The target is acetolactate synthase.

Target sequence: MKLAAALVLAATPALAIDVPSGQPVDLQEVLVDEIGAETWLRFRFTAPQIARDGGHIGHAQAGPDMAFLCDTLVIPYMAQYALAGDMIVISLADRVTEFGAVDPDATQFFEAFRVNGDTCIWEAL

Starting nanobody, numbered sequentially along its chain: QVQLVESGGGLVQAGGSLRLSCAASGRISGIRVMGWFRQAPGKERDIVAAIVVSSGRAYYADSVKGRFTISRDNAKNTVYLQMNSLKPEDTAVYYCNAVRLNFRVFSKDESWGQGTQVTVSS

A model of the two together, with the target as the first chain:
């Protein structure tokens, strides 16, 4: 049985993998999202330094961070929890946000990937 | 139980090049990521570059992109950092890092080398 959405899968301890930009990131939650015949896994992180107000990390720096998280955290996470998906979506938000809710004050970046073996392949959406 | 030994540091003039090596031994099975960090006096240890063992994909801090190249020799379990166009601000102790992830339990296990000094004079 796959988990539909659960905060119970949030990491403890904080698996603060050092990302290429050096910014702090923390896993907020992992969601299983069924879109048509596809299963999309959404790995939602917080990253305070992307904030429009007070932050300094833009999408150009955050993109490689998200690719790195996919290769280094997401793939092992999927193996440990026996998760499978057709698409991996990694998002960074400057604060905790509810999936699907509009928060005009929050800054959010995301990238999509498909898994090929032990690596993530960037996918344009 | 992973031992990491760095080598290749030294004194070099600005604009020069150095090549760092990091040999991994011991329980190297399951190492997911190897990388380089650096720490200048009075500063925090910062990531420099990382390489994903399975794919060979490399990642870099913005401050070193285009100047540094990380690579890996899988047969020797050795990671290299080629440092070109060195600047005085690159002066630091450079540390090799290896990260293992446990597929049965979601956990991170890091190993660090002793560090190698890089000094770039103007």
């Amino acid at each position: 049985m796959k988990l539909a959405a659960a905060l119970v899968l949030a990491a403890t301890p904080a698996l603060a993998i050092d990302v290429p930009s050096g910014q702090p990131v923390d896993l907020q939650e992992v969601l299983v999202d069924e879109i048509g015949a596809e299963t999309w896994l959404r790995f939602r992180f917080t990253a305070p330094q992307i904030a429009r107000d007070g932050g300094h990390i833009g999408h150009a720096q955050a993109g490689p961070d998200m690719a790195f998280l996919c290769d280094t955290l997401v793939i092992p996470y999927m193996a440990q929890y026996a998760l499978a998906g057709d698409m991996i979506v990694i998002s960074l938000a400057d604060r905790v946000t509810e999936f699907g809710a509009v928060d005009p004050d929050a800054t959010q970046f995301f990238e999509a990937f498909r898994v090929n073996g032990d690596t993530c392949i960037w996918e344009a959406l | 139980q992973v031992q990491l030994v760095e080598s290749g540091g030294g004194l070099v003039q600005a604009g020069g090049s150095l090549r760092l090596s990091c040999a991994a031994s011991g329980r190297i099975s399951g190492i997911r990521v190897m990388g380089w960090f650096r720490q200048a006096p009075g500063k925090e240890r910062d990531i420099v570059a990382a390489i994903v063992v399975s794919s060979g994909r490399a990642y870099y801090a913005d401050s070193v992109k285009g100047r540094f190249t990380i690579s890996r020799d899988n047969a020797k379990n050795t990671v290299y950092l080629q440092m070109n166009s060195l600047k005085p601000e690159d002066t630091a102790v450079y540390y090799c890092n290896a990260v293992r992830l446990n597929f049965r339990v979601f956990s991170k296990d890091e190993s660090w080398g002793q560090g190698t000094q890089v000094t770039v004079s103007s």

All structures and binding effects here are computed estimates that await experimental confirmation.

The first variant, R57L with V105N in the binder, is predicted to fall far short of the starting design. R57 in CDR2 forms a salt bridge with target D71 and a hydrogen bond to the backbone of target C120, neither of which a leucine side chain can make. V105 in CDR3 has no steady contact. The variant finds no reliable pose, and although the lost arginine is the likelier cause, the pair cannot separate the swaps. The start remains the working design.

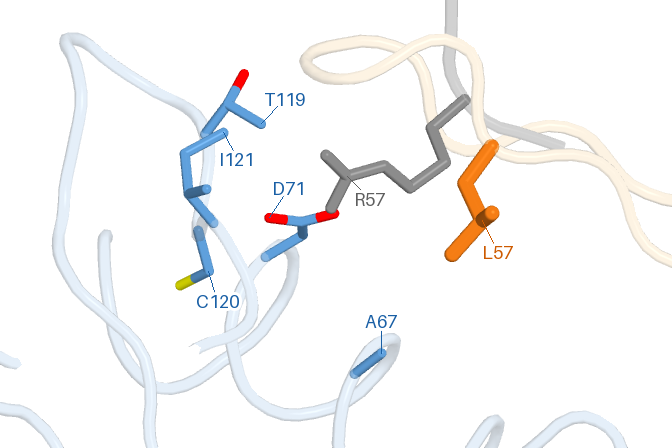
R57L near target A67, D71, T119, C120 and I121, with the old side chain gray, the new one orange and target residues blue. Throughout, dashed lines are the polar contacts of just the one model drawn; the text goes by what most predictions agree on, which may be fewer bonds.

S54T in the binder's CDR2 is expected to raise affinity. Serine rests against target D118, while threonine keeps that contact and adds a hydrogen bond to it. Binder R32 also gains a salt bridge with D118. The extra methyl group may hold the hydroxyl in a useful orientation, helping both residues engage the acid. T54 enters the working design.

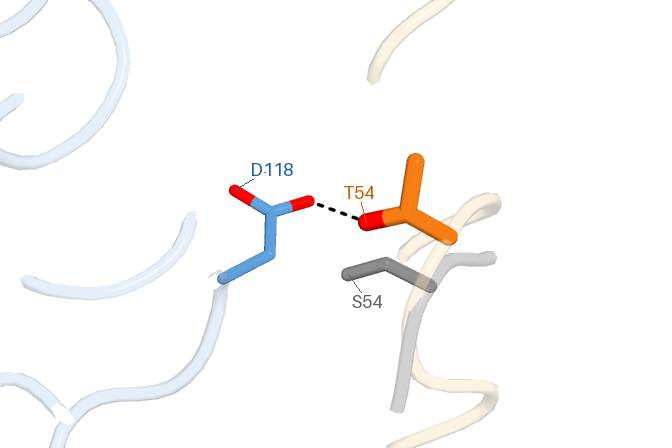
S54T beside target D118.

The predicted effect of R32G with T54N is much weaker binding. R32 in CDR1 hydrogen-bonds to the backbone of target D71, lies against P76 and pairs with D118. Glycine removes that side chain, while asparagine changes the shape of the other group bonded to D118. No dependable pose emerges, either swap could be responsible, and both are dropped.

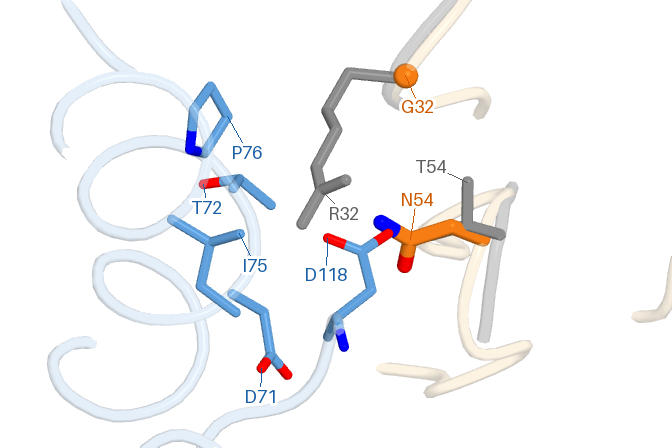
R32G and T54N laid onto the earlier design's pose, with target D71, T72, I75, P76 and D118.

Against the working design, the CDR3 variant F103L with S107G is predicted to perform far worse. In the working design, F103 nestles among target L15, L73, P76, Y77, Q80 and Y81, and makes a backbone hydrogen bond to Y81. Leucine is hydrophobic too, but may cover this patch poorly without a flat ring. S107 only grazes target L15, though glycine there could loosen the loop. The variant has no settled placement and is set aside.

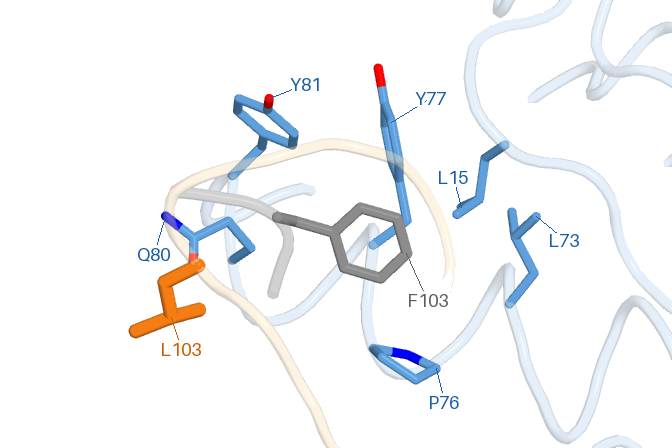
F103L laid onto the earlier design's pose, among target L15, L73, P76, Y77, Q80 and Y81.

V52K with F103Y in the binder is expected to lower affinity sharply. V52 in CDR2 lightly brushes target D71 and T72. Lysine might seem suited to the nearby acid, but binder R57 already pairs with it and space may be short. Tyrosine keeps the ring at 103 while adding a hydroxyl in largely hydrophobic surroundings. With no credible pose to separate these possibilities, neither swap is kept.

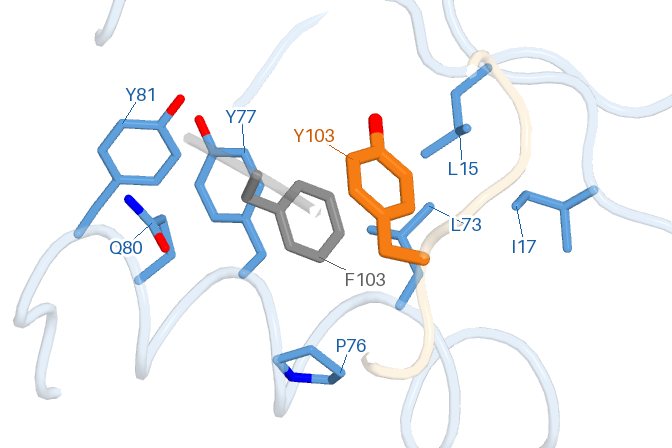
F103Y laid onto the earlier design's pose, among target L15, I17, L73, P76, Y77, Q80 and Y81.

The computed effect of F103V alone is that binding gets much weaker, with no reliable pose. Valine is short and branches close to the backbone, so it probably cannot span the surface that phenylalanine covers around target P76, Y77 and Y81. This swap isolates the position as a sensitive one, and F103 stays.

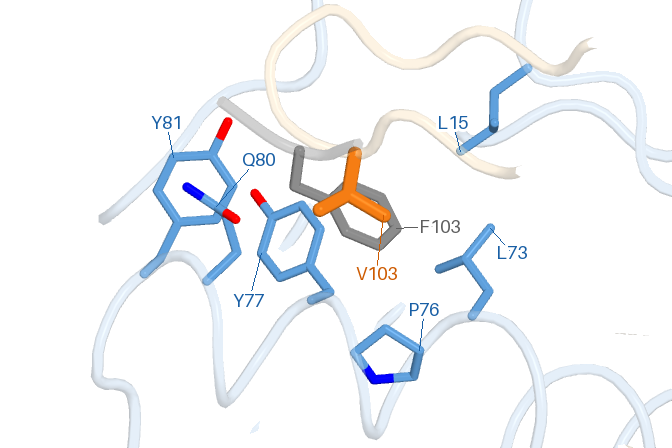
F103V among target L15, L73, P76, Y77, Q80 and Y81.

The variant carrying R32K is predicted to underperform the working design by a wide margin. Lysine still touches target P76, but loses the hydrogen bond to the D71 backbone and the salt bridge with D118. The neighboring binder residue V33 also loses contact with target F68. Positive charge alone seems insufficient: arginine's broad guanidinium group can engage separate partners in a way that lysine's amine may not. R32 is retained.

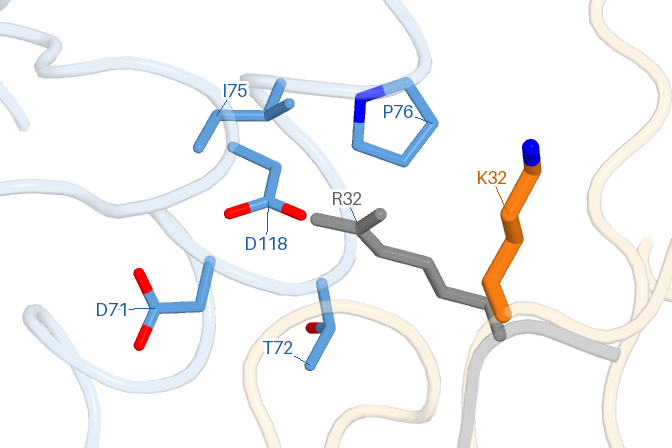
R32K near target D71, T72, I75, P76 and D118.

F103I in the binder is expected to reduce affinity greatly. Isoleucine offers more hydrophobic surface than valine, yet this variant also lacks a trustworthy pose. Taken with the earlier swaps here, that suggests the patch around target P76 and Y77 favors the size and flat shape of a phenyl ring. The working design is unchanged.

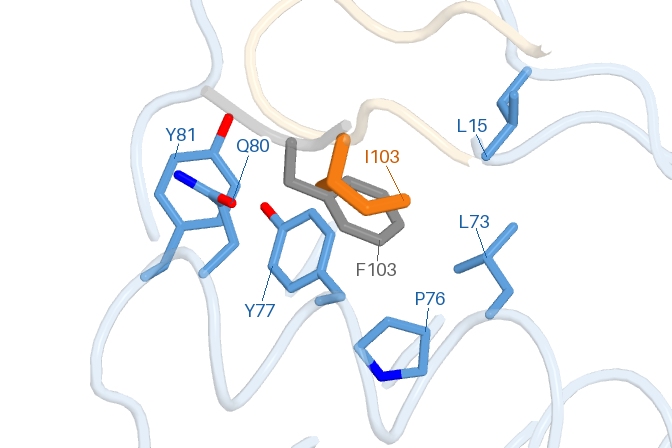
F103I among target L15, L73, P76, Y77, Q80 and Y81.

The predicted effect of R57L by itself is far weaker binding. Leucine cannot supply the salt bridge with target D71 or the hydrogen bond to the C120 backbone, and no convincing pose remains. The swap is therefore damaging without V105N, probably because arginine ties a target helix and a target strand to the binder at once. R57 stays.

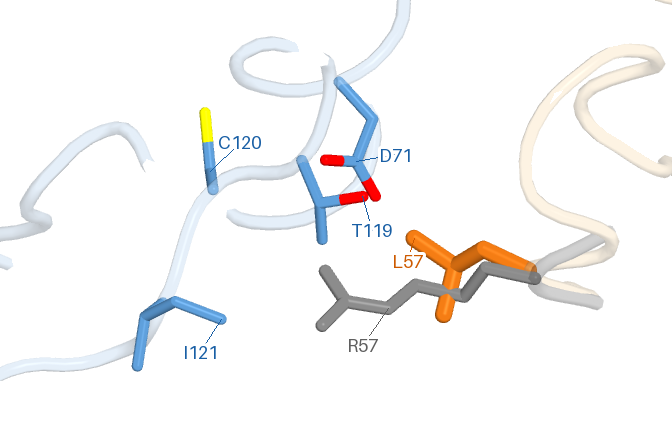
R57L laid onto the earlier design's pose, near target D71, T119, C120 and I121.

Compared with the working design, the CDR2 variant S55W is predicted to do far worse. Serine makes only glancing contact with target D118 and T119. Tryptophan lies against target I121, but with the binder in a different pose. The bulky ring may not fit the original arrangement, and its new contact evidently does not compensate. The swap is discarded.

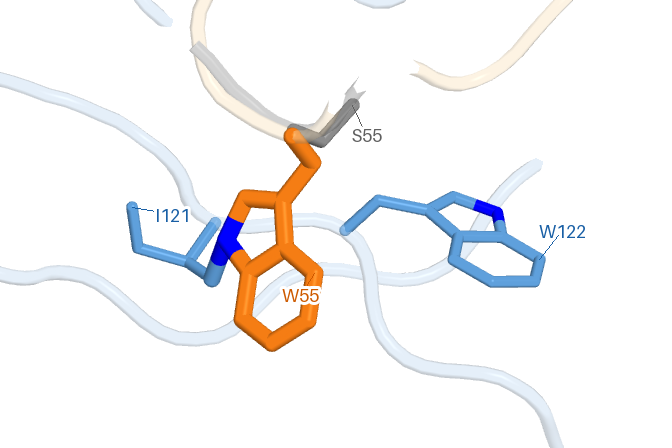
S55W near target I121 and W122, with the old binder laid onto the new pose.

V52Y with S107A in the binder is expected to lower affinity substantially, and yields no dependable pose. Valine only skims target D71 and T72, and serine only skims L15. Tyrosine, like the earlier lysine, could crowd the space beside the target helix, while alanine, like glycine, removes a hydroxyl that might support CDR3. Neither position has been changed alone, so both readings are tentative. Neither swap carries forward.

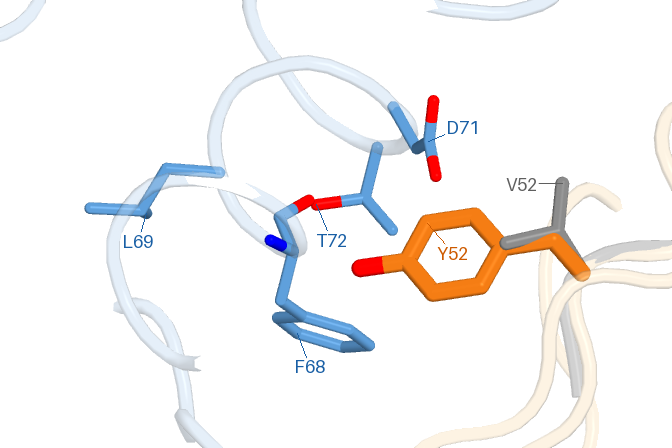
V52Y laid onto the earlier design's pose, beside target F68, L69, D71 and T72.

The modelled effect of Y59F in CDR2 is that binding gets weaker. Binder Y59 sits against target P20, A67 and F68, and hydrogen-bonds to D71 and the A67 backbone. Phenylalanine lacks the hydroxyl, and in an altered pose it meets target H59, A60, G63 and P64 instead. The hydroxyl thus appears to help fix where the ring sits, and tyrosine is kept.

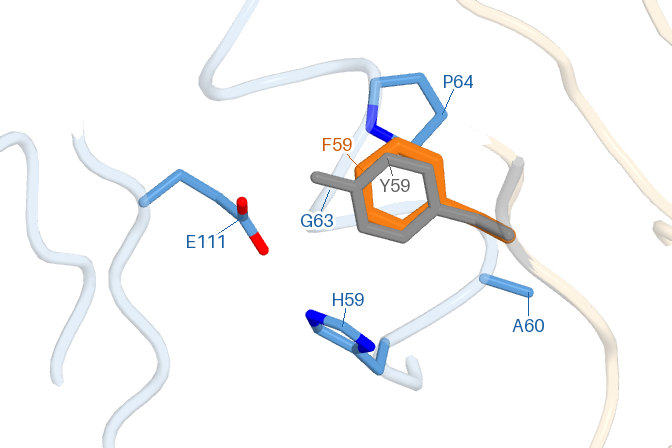
Y59F near target H59, A60, G63, P64 and E111, with the old binder laid onto the new pose.

The variant combining R32Y and T54S is predicted to trail the working design by a long way, with no reliable placement. Tyrosine cannot form the salt bridge with target D118, and serine undoes the swap that brought a hydrogen bond to that acid. Since the start holds a pose with S54, suspicion falls mainly on the loss of R32, though the pair does not isolate it. Both are dropped.

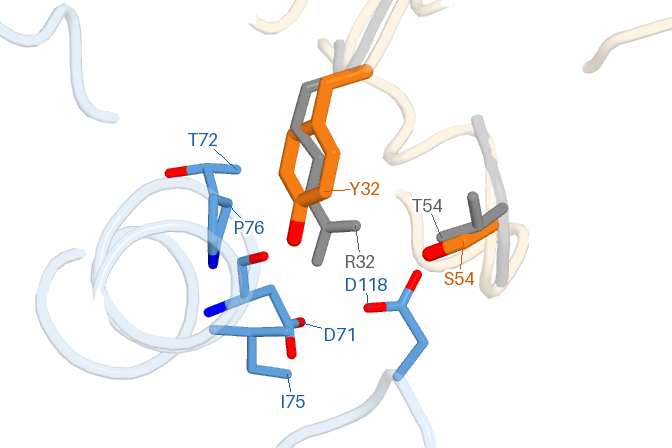
R32Y and T54S laid onto the earlier design's pose, with target D71, T72, I75, P76 and D118.

F106W in the binder's CDR3 is expected to raise affinity. Phenylalanine rests on target L15 and Y77. Tryptophan preserves those contacts, extends to P13 and L27, and hydrogen-bonds to the P13 backbone. This hydrophobic patch appears to have room for a larger ring, and the indole NH provides a donor that phenylalanine lacks. W106 joins the working design.

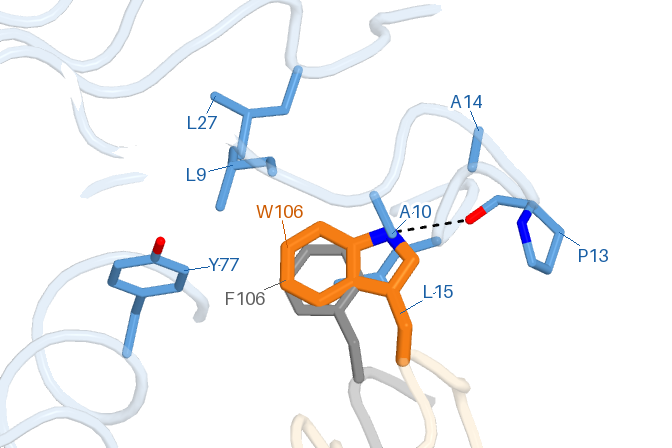
F106W among target L9, A10, P13, A14, L15, L27 and Y77.

The predicted effect of R104K with V105Y in CDR3 is that binding gets stronger. R104 just brushes target Q80 and V105 has no steady partner. Neither replacement makes a lasting contact, and binder F103 loses its contact with target L15. The contacts do not explain the gain, and neither swap can be credited alone. Both enter the working design.

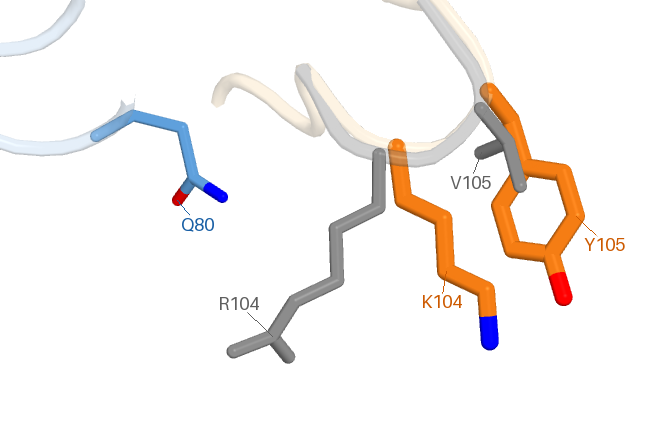
R104K and V105Y, with target Q80.

Against the updated working design, S55K with Y59W is predicted to fare far worse. Lysine puts a long, charged chain where serine grazes target D118 and T119. Tryptophan enlarges the ring beside target P20, A67 and F68 and, like phenylalanine, lacks the hydroxyl that bonds to A67 and D71. Either could account for the absence of a credible pose, and neither is adopted.

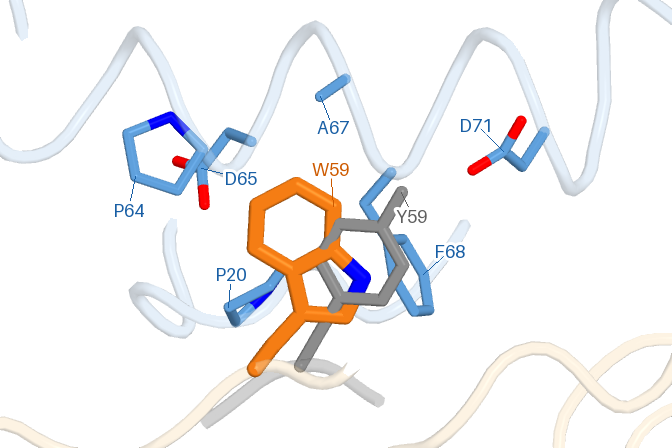
Y59W near target P20, P64, D65, A67, F68 and D71.

The best design overall carries S54T, R104K, V105Y and F106W. It is predicted to bind far better than the start, with a confidently modelled interface.

Final sequence: QVQLVESGGGLVQAGGSLRLSCAASGRISGIRVMGWFRQAPGKERDIVAAIVVTSGRAYYADSVKGRFTISRDNAKNTVYLQMNSLKPEDTAVYYCNAVRLNFKYWSKDESWGQGTQVTVSS

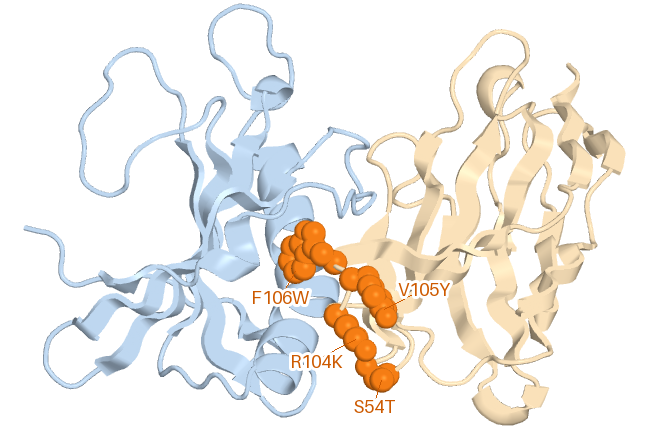
The final complex, with the target pale blue, the binder pale orange and the side chains that differ from the start as orange spheres.

The predictions favor a binder that meets target D71 and D118 with precisely placed polar groups. That means arginine at binder 32, linking D118 to the D71 backbone, arginine at 57, linking D71 to the C120 backbone, threonine at 54 for D118, and tyrosine at 59 for A67 and D71. In CDR3 they favor phenylalanine at 103, against target P76, Y77, Q80 and Y81, and tryptophan at 106, against P13, L15, L27 and Y77. In the final model, W106 makes its hydrogen bond to target T12. K104 and Y105 are favored as a pair, for reasons that remain unclear.

Further modelled support comes from positions never varied. Binder V33 and A50 cover target F68, F37 and I47 meet the loop around D18, D62 bonds to Q61, and L101 touches L15. Binder K108 pairs with target D18, although E110 leaves a like charge nearby.

The predictions disfavor replacing either key arginine, even with lysine at 32, trading the ring at 103 for an aliphatic chain, removing the hydroxyl at 59 or putting tryptophan at 55. With less certainty, because the evidence comes from paired swaps, they also argue against large side chains at 52, lysine at 55, tyrosine at 103 and loss of serine at 107.